A tryptophan on one of the target's helices lies amid leucine, isoleucine and phenylalanine side chains, beside a loop crowded with charges. This mix of greasy and polar surface is the binding site on an archaeal protein of the TIGR00725 family, and the binder is a helical miniprotein of 78 residues. Every structure and binding outcome described here comes from computer prediction, and none from experiment.

Target sequence: MPARVISVIGGSDSSASNLELAERVGAEIAKRGVILCCGGLGGVMEAACRGAKNEGGQTLGILPTDTKEHANEFVDIAIPTGLGYARNFLVAKTGDAVIAIDGSAGTLSEMAIAWFSNKPVISLVSSGGWAAKLAGERIDERRVDSVYGASTPEEAVEMVFQAMNWK

Starting binder: MNYFSDYSLEDQAKFVVTVYIAALKAGDEDFDSVEFFSEMGLDLNPEVFDAAKDVLKEYYPNIKDEDLKKTLKEIFGV

Backbone model:
């Protein structure tokens, strides 16, 4: 069976408070023995990877570039896809679920891909951006659930465990 | 270089439809779809648009929000 993976998505440029949220999400993912996946760059991605590494977790970065050079220092496995923004399909589909923090166009794209791929989508409600805008929304009627709104990083990861029926 | 065309037409269409609906549900009536898809590098050619109509046909009978339905009809010509 494949390892459990949670994709963390969010802005490459975000507020200090959002970076703290991202670091706590990463830490909790690692504490629960789950692999963290992200786009491998800065901002939310780097903070989440840092949080996971601080707890001895494993991190996977799926980069838009042809080389590993731009991977943040907390990525254990860097995949240089060369796909640019199209790599967002891989980020969203690699995770068993997605946790969104803040974010702009790239984050909306990954939330949409996760949604139509029937994956749980969890937003940190206080983080702003597309994460906040879509928290609680049932994007379309092909699914019976909604984008889940989490109040805390630890709750966001717990919501993934509940949605995936992970023990 | 834009590799979105390397994904299946079905996935491209699902992506387009899901983004439009997400933006409308978020109440972002000023969402600039041209800017969004241009930034992503997705080519909204007639083939993708026609596939998007097929995605919507699965969905349309269940839409309760008449304003949403009207807007999607105008965007996709269905």
């Amino acid at each position: 069976m494949p390892a459990r993976v949670i994709s963390v998505i969010g802005g490459s440029d975000s507020s200090a408070s959002n970076l703290e949220l991202a670091e706590r999400v990463g830490a909790e993912i690692a504490k629960r023995g789950v692999i963290l996946c992200c786009g491998g760059l800065g901002g939310v991605m780097e903070a989440a990877c840092r949080g996971a590494k601080n707890e001895g977790g494993q991190t996977l970065g799926i980069l838009p570039t042809d080389t590993k050079e731009h991977a943040n220092e907390f990525v254990d496995i860097a995949i240089p896809t060369g796909l640019g923004y199209a790599r967002n399909f891989l980020v969203a589909k690699t995770g068993d679920a997605v946790i969104a923090i803040d974010g702009s166009a790239g984050t909306l794209s990954e939330m949409a891909i996760a949604w139509f791929s029937n994956k749980p989508v969890i937003s940190l409600v206080s983080s702003g951006g597309w994460a906040a805008k879509l928290a609680g929304e049932r994007i379309d009627e092909r699914r019976v659930d909604s984008v889940y709104g989490a109040s805390t990083p630890e709750e966001a990861v717990e919501m993934v465990f509940q949605a995936m029926n992970w023990k | 270089m834009n590799y979105f065309s390397d994904y299946s037409l079905e996935d491209q269409a699902k992506f387009v439809v899901t983004v439009y609906i997400a933006a409308l549900k978020a109440g972002d009536e000023d969402f600039d779809s041209v800017e969004f898809f241009s930034e992503m590098g997705l080519d909204l050619n007639p083939e993708v648009f026609d596939a998007a109509k097929d995605v919507l046909k699965e969905y349309y009978p269940n839409i309760k929000d008449e304003d949403l339905k009207k807007t999607l009809k105008e965007i996709f010509g269905v």

In the starting model, the binder's first helix lays Phe15, Thr18, Ile21 and Ala22 across the site. Its opening loop reaches the target's Leu83, Tyr85 and Phe89, while its second helix brings Phe36 and Met40 against the target's Ala105. Residues numbered 82 and above always belong to the target, and lower numbers to the binder. Each mutant is built on the current lead, the best design so far, and compared with it.

Consider K14E, which is predicted to leave binding about where it is. Lys14, on the first helix, rests against the target's Phe116. Glutamate keeps that contact and adds a salt bridge to Arg142, but the binder's Phe15 loses touch with Ala112, and Phe36 with Ser109. The gain and the losses may cancel, and the starting design remains the current lead.

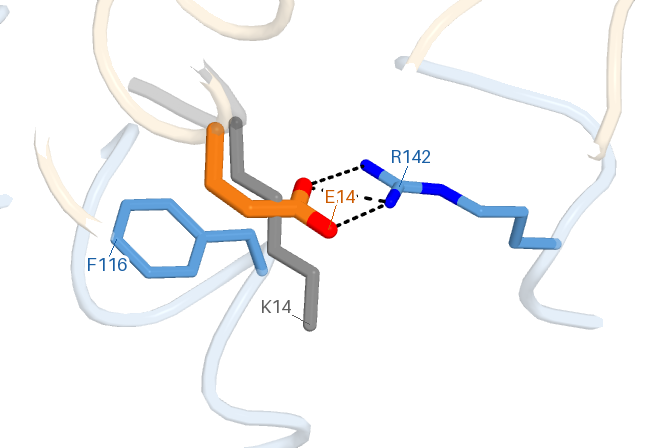
K14E beside the target's Phe116 and Arg142, with the old side chain in gray, the new one in orange and target residues in blue. Here and below, any dashes link polar atoms that lie close in one sampled model; the text follows the consensus of the predictions, so the two can differ.

Next comes K14E/F36Q/Y59A, which greatly hurts predicted binding. The mutant cannot be placed on the target with confidence, so only the old contacts offer clues. Phe36 covers the target's Ala105, Leu108 and Ser109, and Tyr59, on the third helix, leans on Arg142. Since K14E is tolerated alone, the loss of one or both aromatic rings is the likelier cause. The mutant is discarded.

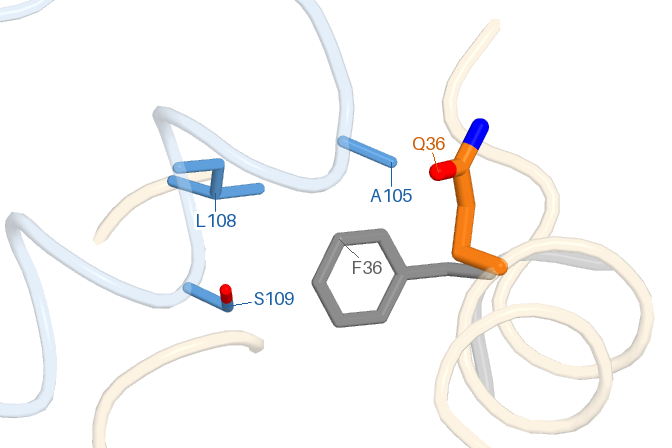
F36Q with the target's Ala105, Leu108 and Ser109.

When V55Q is introduced into the current lead, modelled binding is essentially unchanged. Val55, on the third helix, has no lasting contact with the target, and the longer glutamine only grazes Arg142. Elsewhere the binder's Glu39 picks up a hydrogen bond and packing with Tyr85, to no evident benefit. Valine stays.

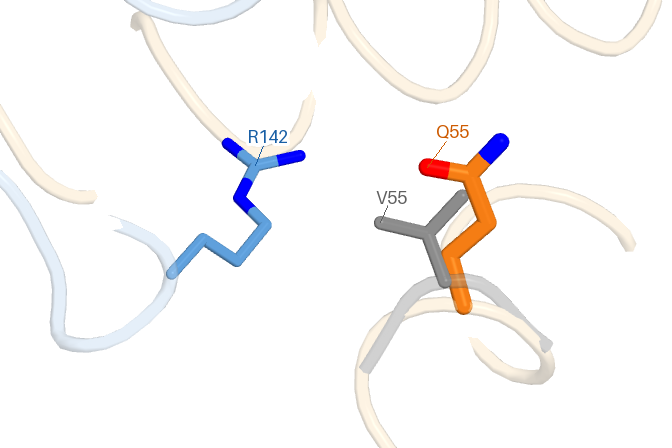
V55Q near the target's Arg142.

K14V/T18V/M40R renders the binder far less sticky in the prediction, and no reliable pose emerges. In the current lead, Lys14 meets Phe116, Thr18 sits against Ala112 and Trp115 while hydrogen bonding to Arg142, and Met40 lies on Tyr85 and Ala105. Valine matches threonine's shape but lacks its hydroxyl, and arginine brings a charge to an uncharged patch. Either could be costly, as could the shorter side chain at position 14, so all are dropped without a single culprit.

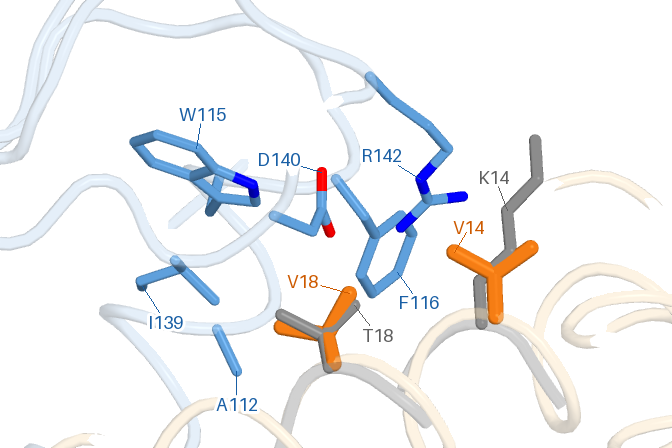
T18V and K14V, laid onto the earlier design's pose, with the target's Ala112, Trp115, Phe116 and Arg142 among the residues drawn.

With A22M, the binder is predicted to outperform the current lead. Ala22, on the first helix, reaches only the target's Leu134 and Ile139. Methionine keeps these and extends to Leu108, Met111, Ala112 and Trp115, which suggests that its long, flexible, nonpolar chain fills a hollow that alanine leaves empty. Nearby, the binder's Lys25 gains contact with Glu137, and Ala26 with Trp130. This mutant becomes the current lead.

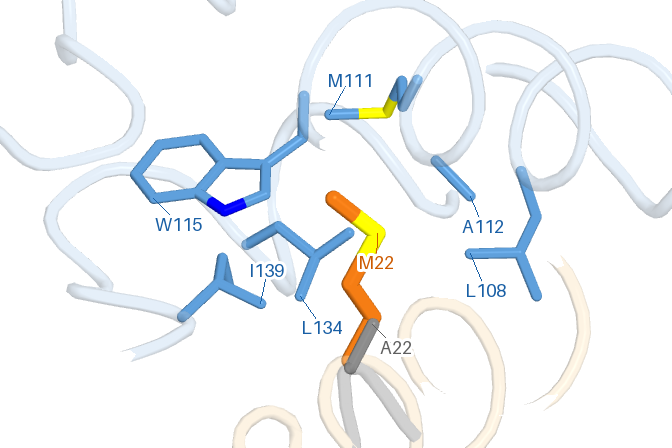
A22M among the target's Leu108, Met111, Ala112, Trp115, Leu134 and Ile139.

Take Y7F/M22Q/Y59H, which is expected to worsen binding sharply. No trustworthy complex is found. Phenylalanine cannot make Tyr7's hydrogen bond to the backbone of the target's Ala86, and histidine may not reproduce Tyr59's packing on Asp140 and Arg142 or its hydrogen bond to the latter. Glutamine puts a polar amide into the greasy hollow occupied by Met22. That is a plausible source of trouble, though the swaps are not separated here, and none is kept.

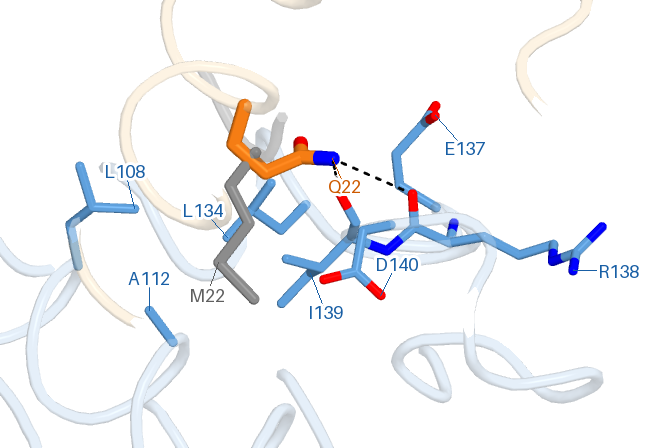
M22Q with target residues including Leu108, Ala112, Leu134 and Ile139.

Evaluated on its own, F36P does severe harm to predicted binding, leaving no dependable pose. It removes the ring that covers the target's Ala105, Leu108 and Ser109. Proline also lacks the backbone NH that a helix uses for hydrogen bonding, so it may distort the binder's second helix. Lost packing and a disturbed fold could both contribute, and Phe36 is retained.

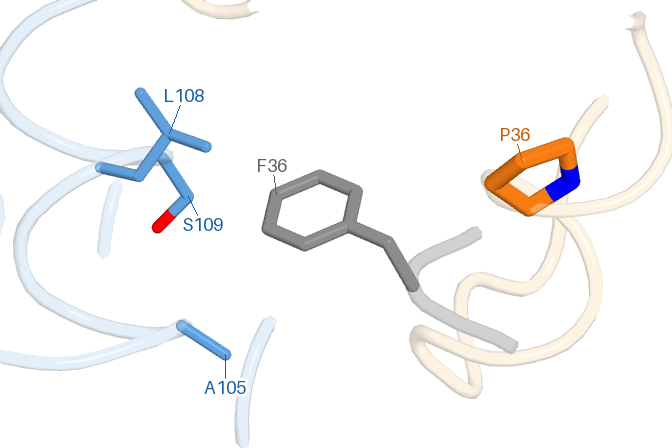
F36P, laid onto the earlier design's pose, beside the target's Ala105, Leu108 and Ser109.

When Y60Q goes into the current lead, computed binding hardly moves. Tyr60, on the third helix, hydrogen bonds to the backbone of the target's Ile139 and lies against Asp140 and Glu141. Glutamine holds none of these contacts, although the binder's Asn62 now touches Glu141. Tyrosine stays, but its contacts with this polar loop appear dispensable.

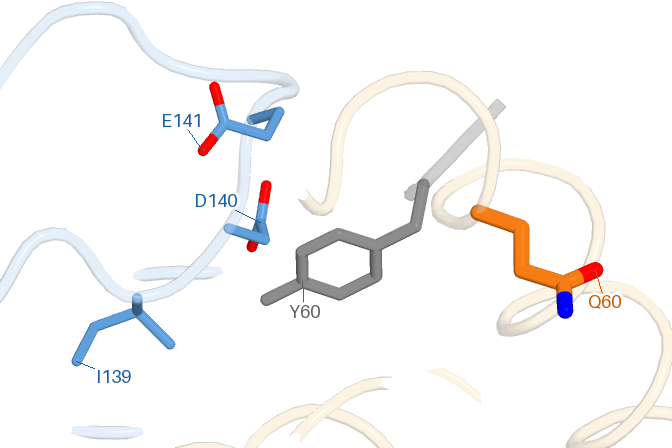
Y60Q near the target's Ile139, Asp140 and Glu141.

D6I makes the modelled binder stickier. Asp6, in the opening loop, has no regular partner on the target, whereas isoleucine settles against Leu83. Pairing these branched hydrocarbon side chains probably shields more nonpolar surface from water. Other contacts shift too: the binder's Asp11 gains Phe116 and Lys64 gains Glu141, while Lys25 loses Glu137 and Tyr60 loses Asp140. D6I joins A22M in the current lead.

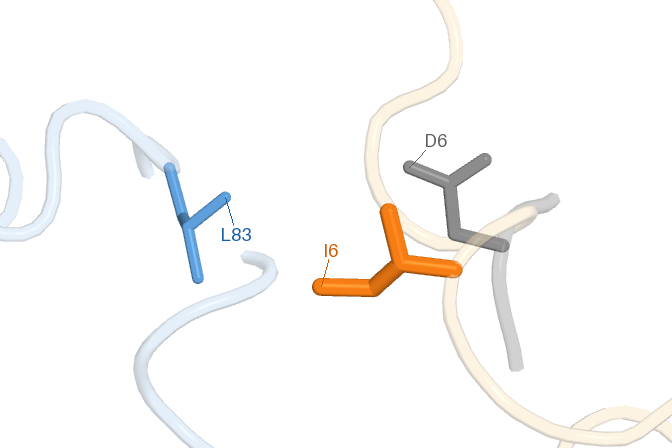
D6I beside the target's Leu83.

Carrying F15A, the binder is predicted to underperform the current lead. Phe15 projects from the first helix onto the target's Phe89, Ser109, Ala112, Ile113 and Phe116, and alanine's methyl group merely brushes this patch. The binder's Asp11 also loses Phe89, and Phe36 loses Ser109. A new contact between its Val19 and Leu108 apparently cannot make up for the missing ring, so phenylalanine stays.

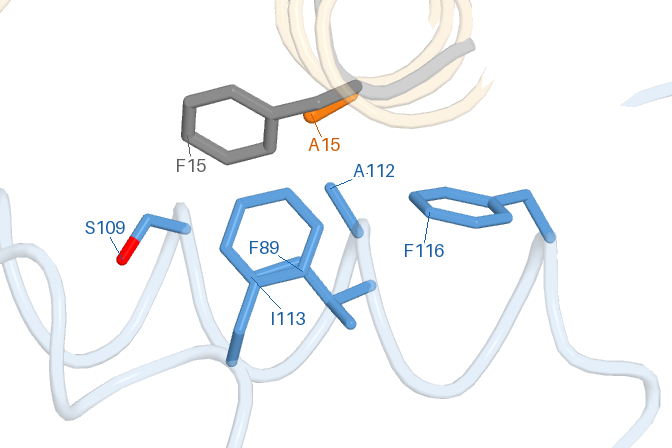
F15A facing the target's Phe89, Ser109, Ala112, Ile113 and Phe116.

Now consider Y7F/D11E/F36Y, which should leave binding much the same, by the prediction. Phe7 still covers Ala86 and Phe89 but gives up the backbone hydrogen bond. Glu11 preserves the salt bridge to Lys93 and the contact with Phe116, losing Phe89. Tyr36 stays on Ala105 and Leu108 and adds hydrogen bonds to the target's backbone at Ala105 and Ser109, while the binder's Glu39 loses its bond to Tyr85. Gains may offset losses, and the mutant is set aside. It does suggest that Y7F alone does not account for the collapse of Y7F/M22Q/Y59H.

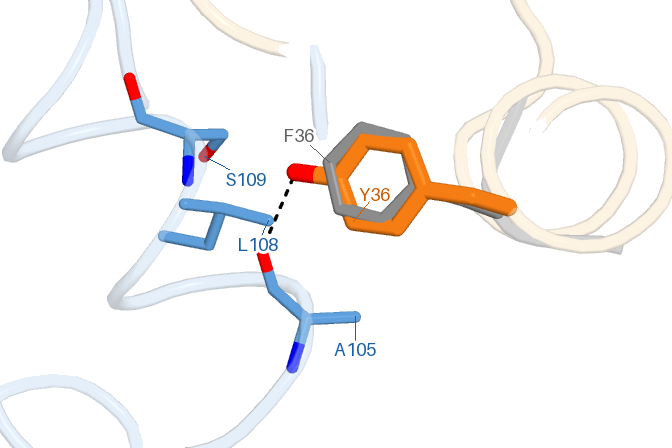
F36Y with the target's Ala105, Leu108 and Ser109.

E39Y, on evaluation, neither helps nor hurts predicted binding. Glu39, on the second helix, touches the target's Tyr85 and hydrogen bonds to it. Tyrosine does both and also reaches Ala105. The extra contact may be too peripheral to matter, and the swap is not adopted.

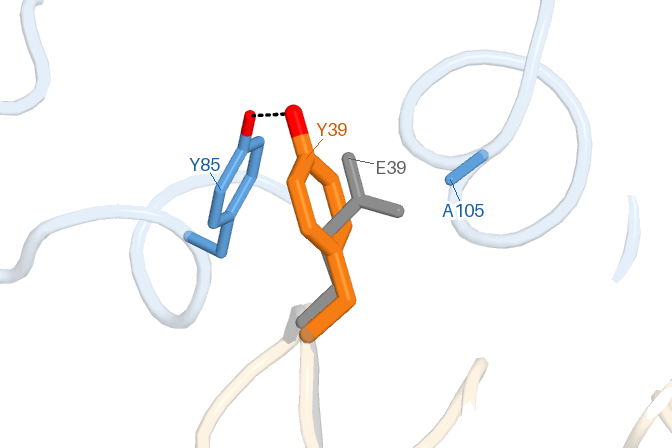
E39Y beside the target's Tyr85 and Ala105.

When F36Y/Y59M/Y60M is introduced, modelled binding improves. Tyr36 again keeps a ring on Ala105 and Leu108 while hydrogen bonding to the target's backbone at Ala105 and Ser109. Met59 lies against Asp140 and Arg142 as tyrosine did, and position 60 makes no persistent contact before or after. The binder's Ile21 gains Asp140, and Lys64 loses Glu141. The new hydrogen bonds are an appealing explanation, but F36Y also appears in the neutral Y7F/D11E/F36Y, so the credit belongs to the combination. All three swaps enter the current lead.

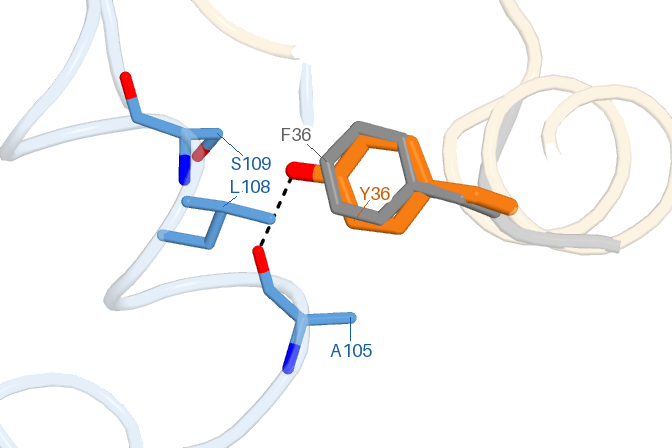
F36Y against the target's Ala105, Leu108 and Ser109.

K70E leaves the binder no more or less sticky in the model. The position lies on the fourth helix, where neither lysine nor glutamate engages the target. Reversing a charge away from the interface seems to matter little here, and lysine stays.

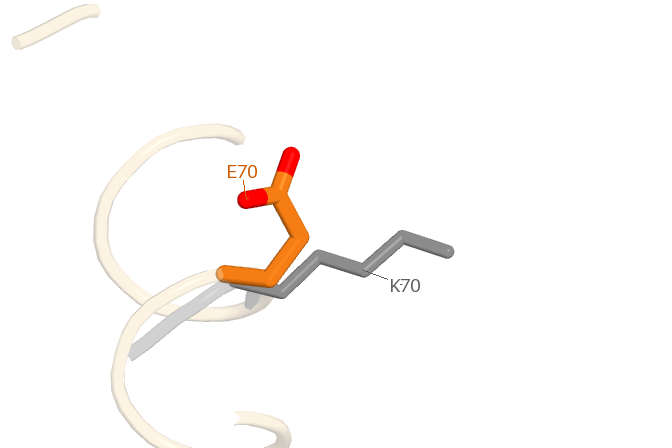
K70E, with no target residue close enough to be drawn.

Assessed with I21K, the binder falls behind the current lead in predicted binding. Ile21, on the first helix, rests on the target's Ile139 and Asp140. Lysine keeps both contacts and forms a salt bridge with Asp140, and the binder's Lys64 regains Glu141. However, Thr18 loses its hydrogen bond to Arg142, and Ala26 parts from Lys133. An exposed charge pair may be worth less than isoleucine's nonpolar fit and the neighboring contacts it accompanies. The swap is rejected.

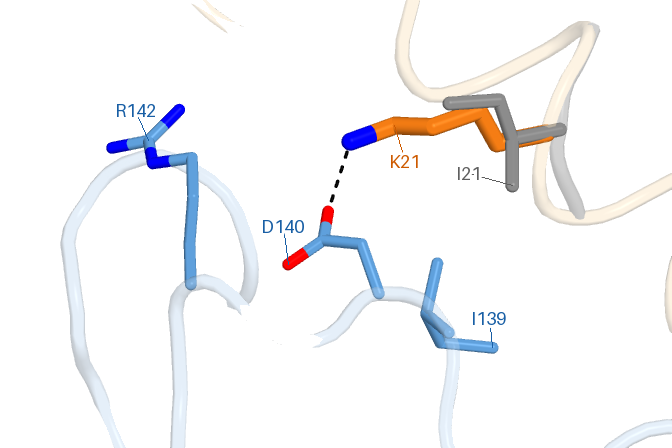
I21K with the target's Ile139, Asp140 and Arg142.

Consider D28E, which is expected to have little effect on binding. Asp28, in the loop after the first helix, lies against the target's Trp130 and forms a salt bridge with Lys133. Glutamate does the same and adds packing on Lys133, which the binder's Ala26 loses. Either acid seems to serve, and aspartate is retained.

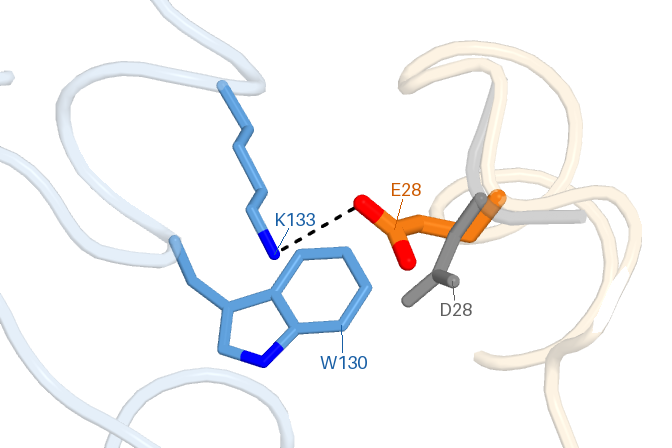
D28E beside the target's Trp130 and Lys133.

With E39A, the evaluation predicts neither help nor harm. In the current lead, Glu39 only skims the target's Tyr85 and Ala105, and alanine still skims Tyr85. Together with E39Y, this suggests that the position contributes little whether its side chain is large or small. Glutamate stays.

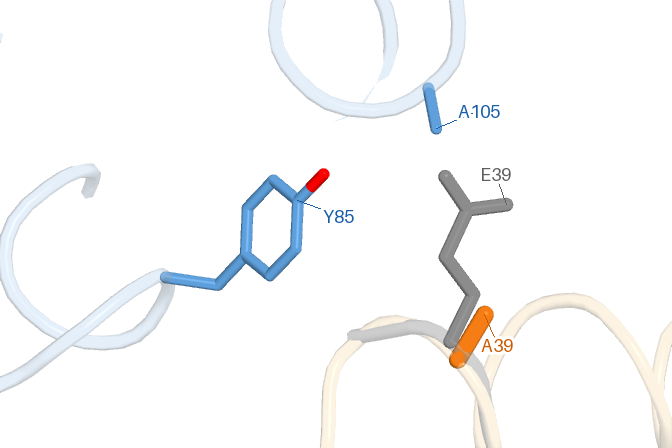
E39A near the target's Tyr85 and Ala105.

The best design overall carries D6I/A22M/F36Y/Y59M/Y60M. It is predicted to bind far better than the starting design, with a confidently modelled interface.

Final binder: MNYFSIYSLEDQAKFVVTVYIMALKAGDEDFDSVEYFSEMGLDLNPEVFDAAKDVLKEMMPNIKDEDLKKTLKEIFGV

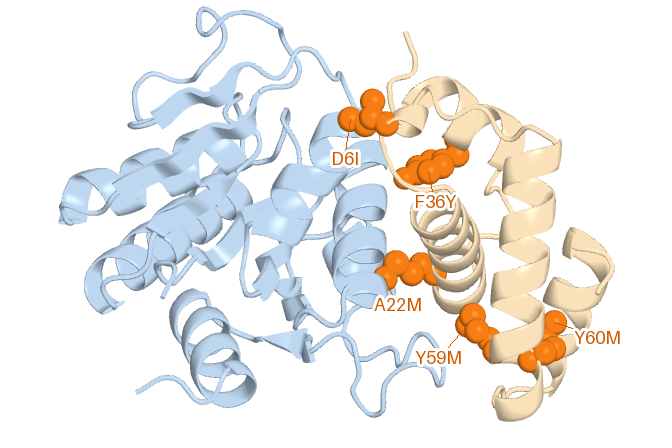
The whole final complex, with the target in pale blue, the binder in pale orange and the side chains that differ from the start as orange spheres.

Against this target, the predictions favor well-fitted nonpolar side chains along the binder's first helix: a phenylalanine ring at position 15 over the target's Phe89 and Ile113, methionine at 22 in the hollow lined by Leu108, Met111 and Trp115, and isoleucine at 21 against Ile139. Isoleucine at 6 extends this coverage to Leu83. Position 36 appears to need an aromatic ring over Ala105 and Leu108, with tyrosine favored in the company of methionines at 59 and 60.

The best model also keeps an acid at 11 facing Lys93, another at 28 facing Lys133, and Thr18 bonded to Arg142, though their individual worth is not established. Positions 39, 55 and 70 tolerate the swaps tried and gain nothing from them. The predictions argue against shrinking Phe15, placing proline at 36 or trading Ile21 for lysine, and, less directly, against polar side chains on the greasy patches under positions 22, 36 and 40. New salt bridges to the target's charged loop bring no predicted gain in these mutants, whereas covering more of its nonpolar surface at positions 6 and 22 does.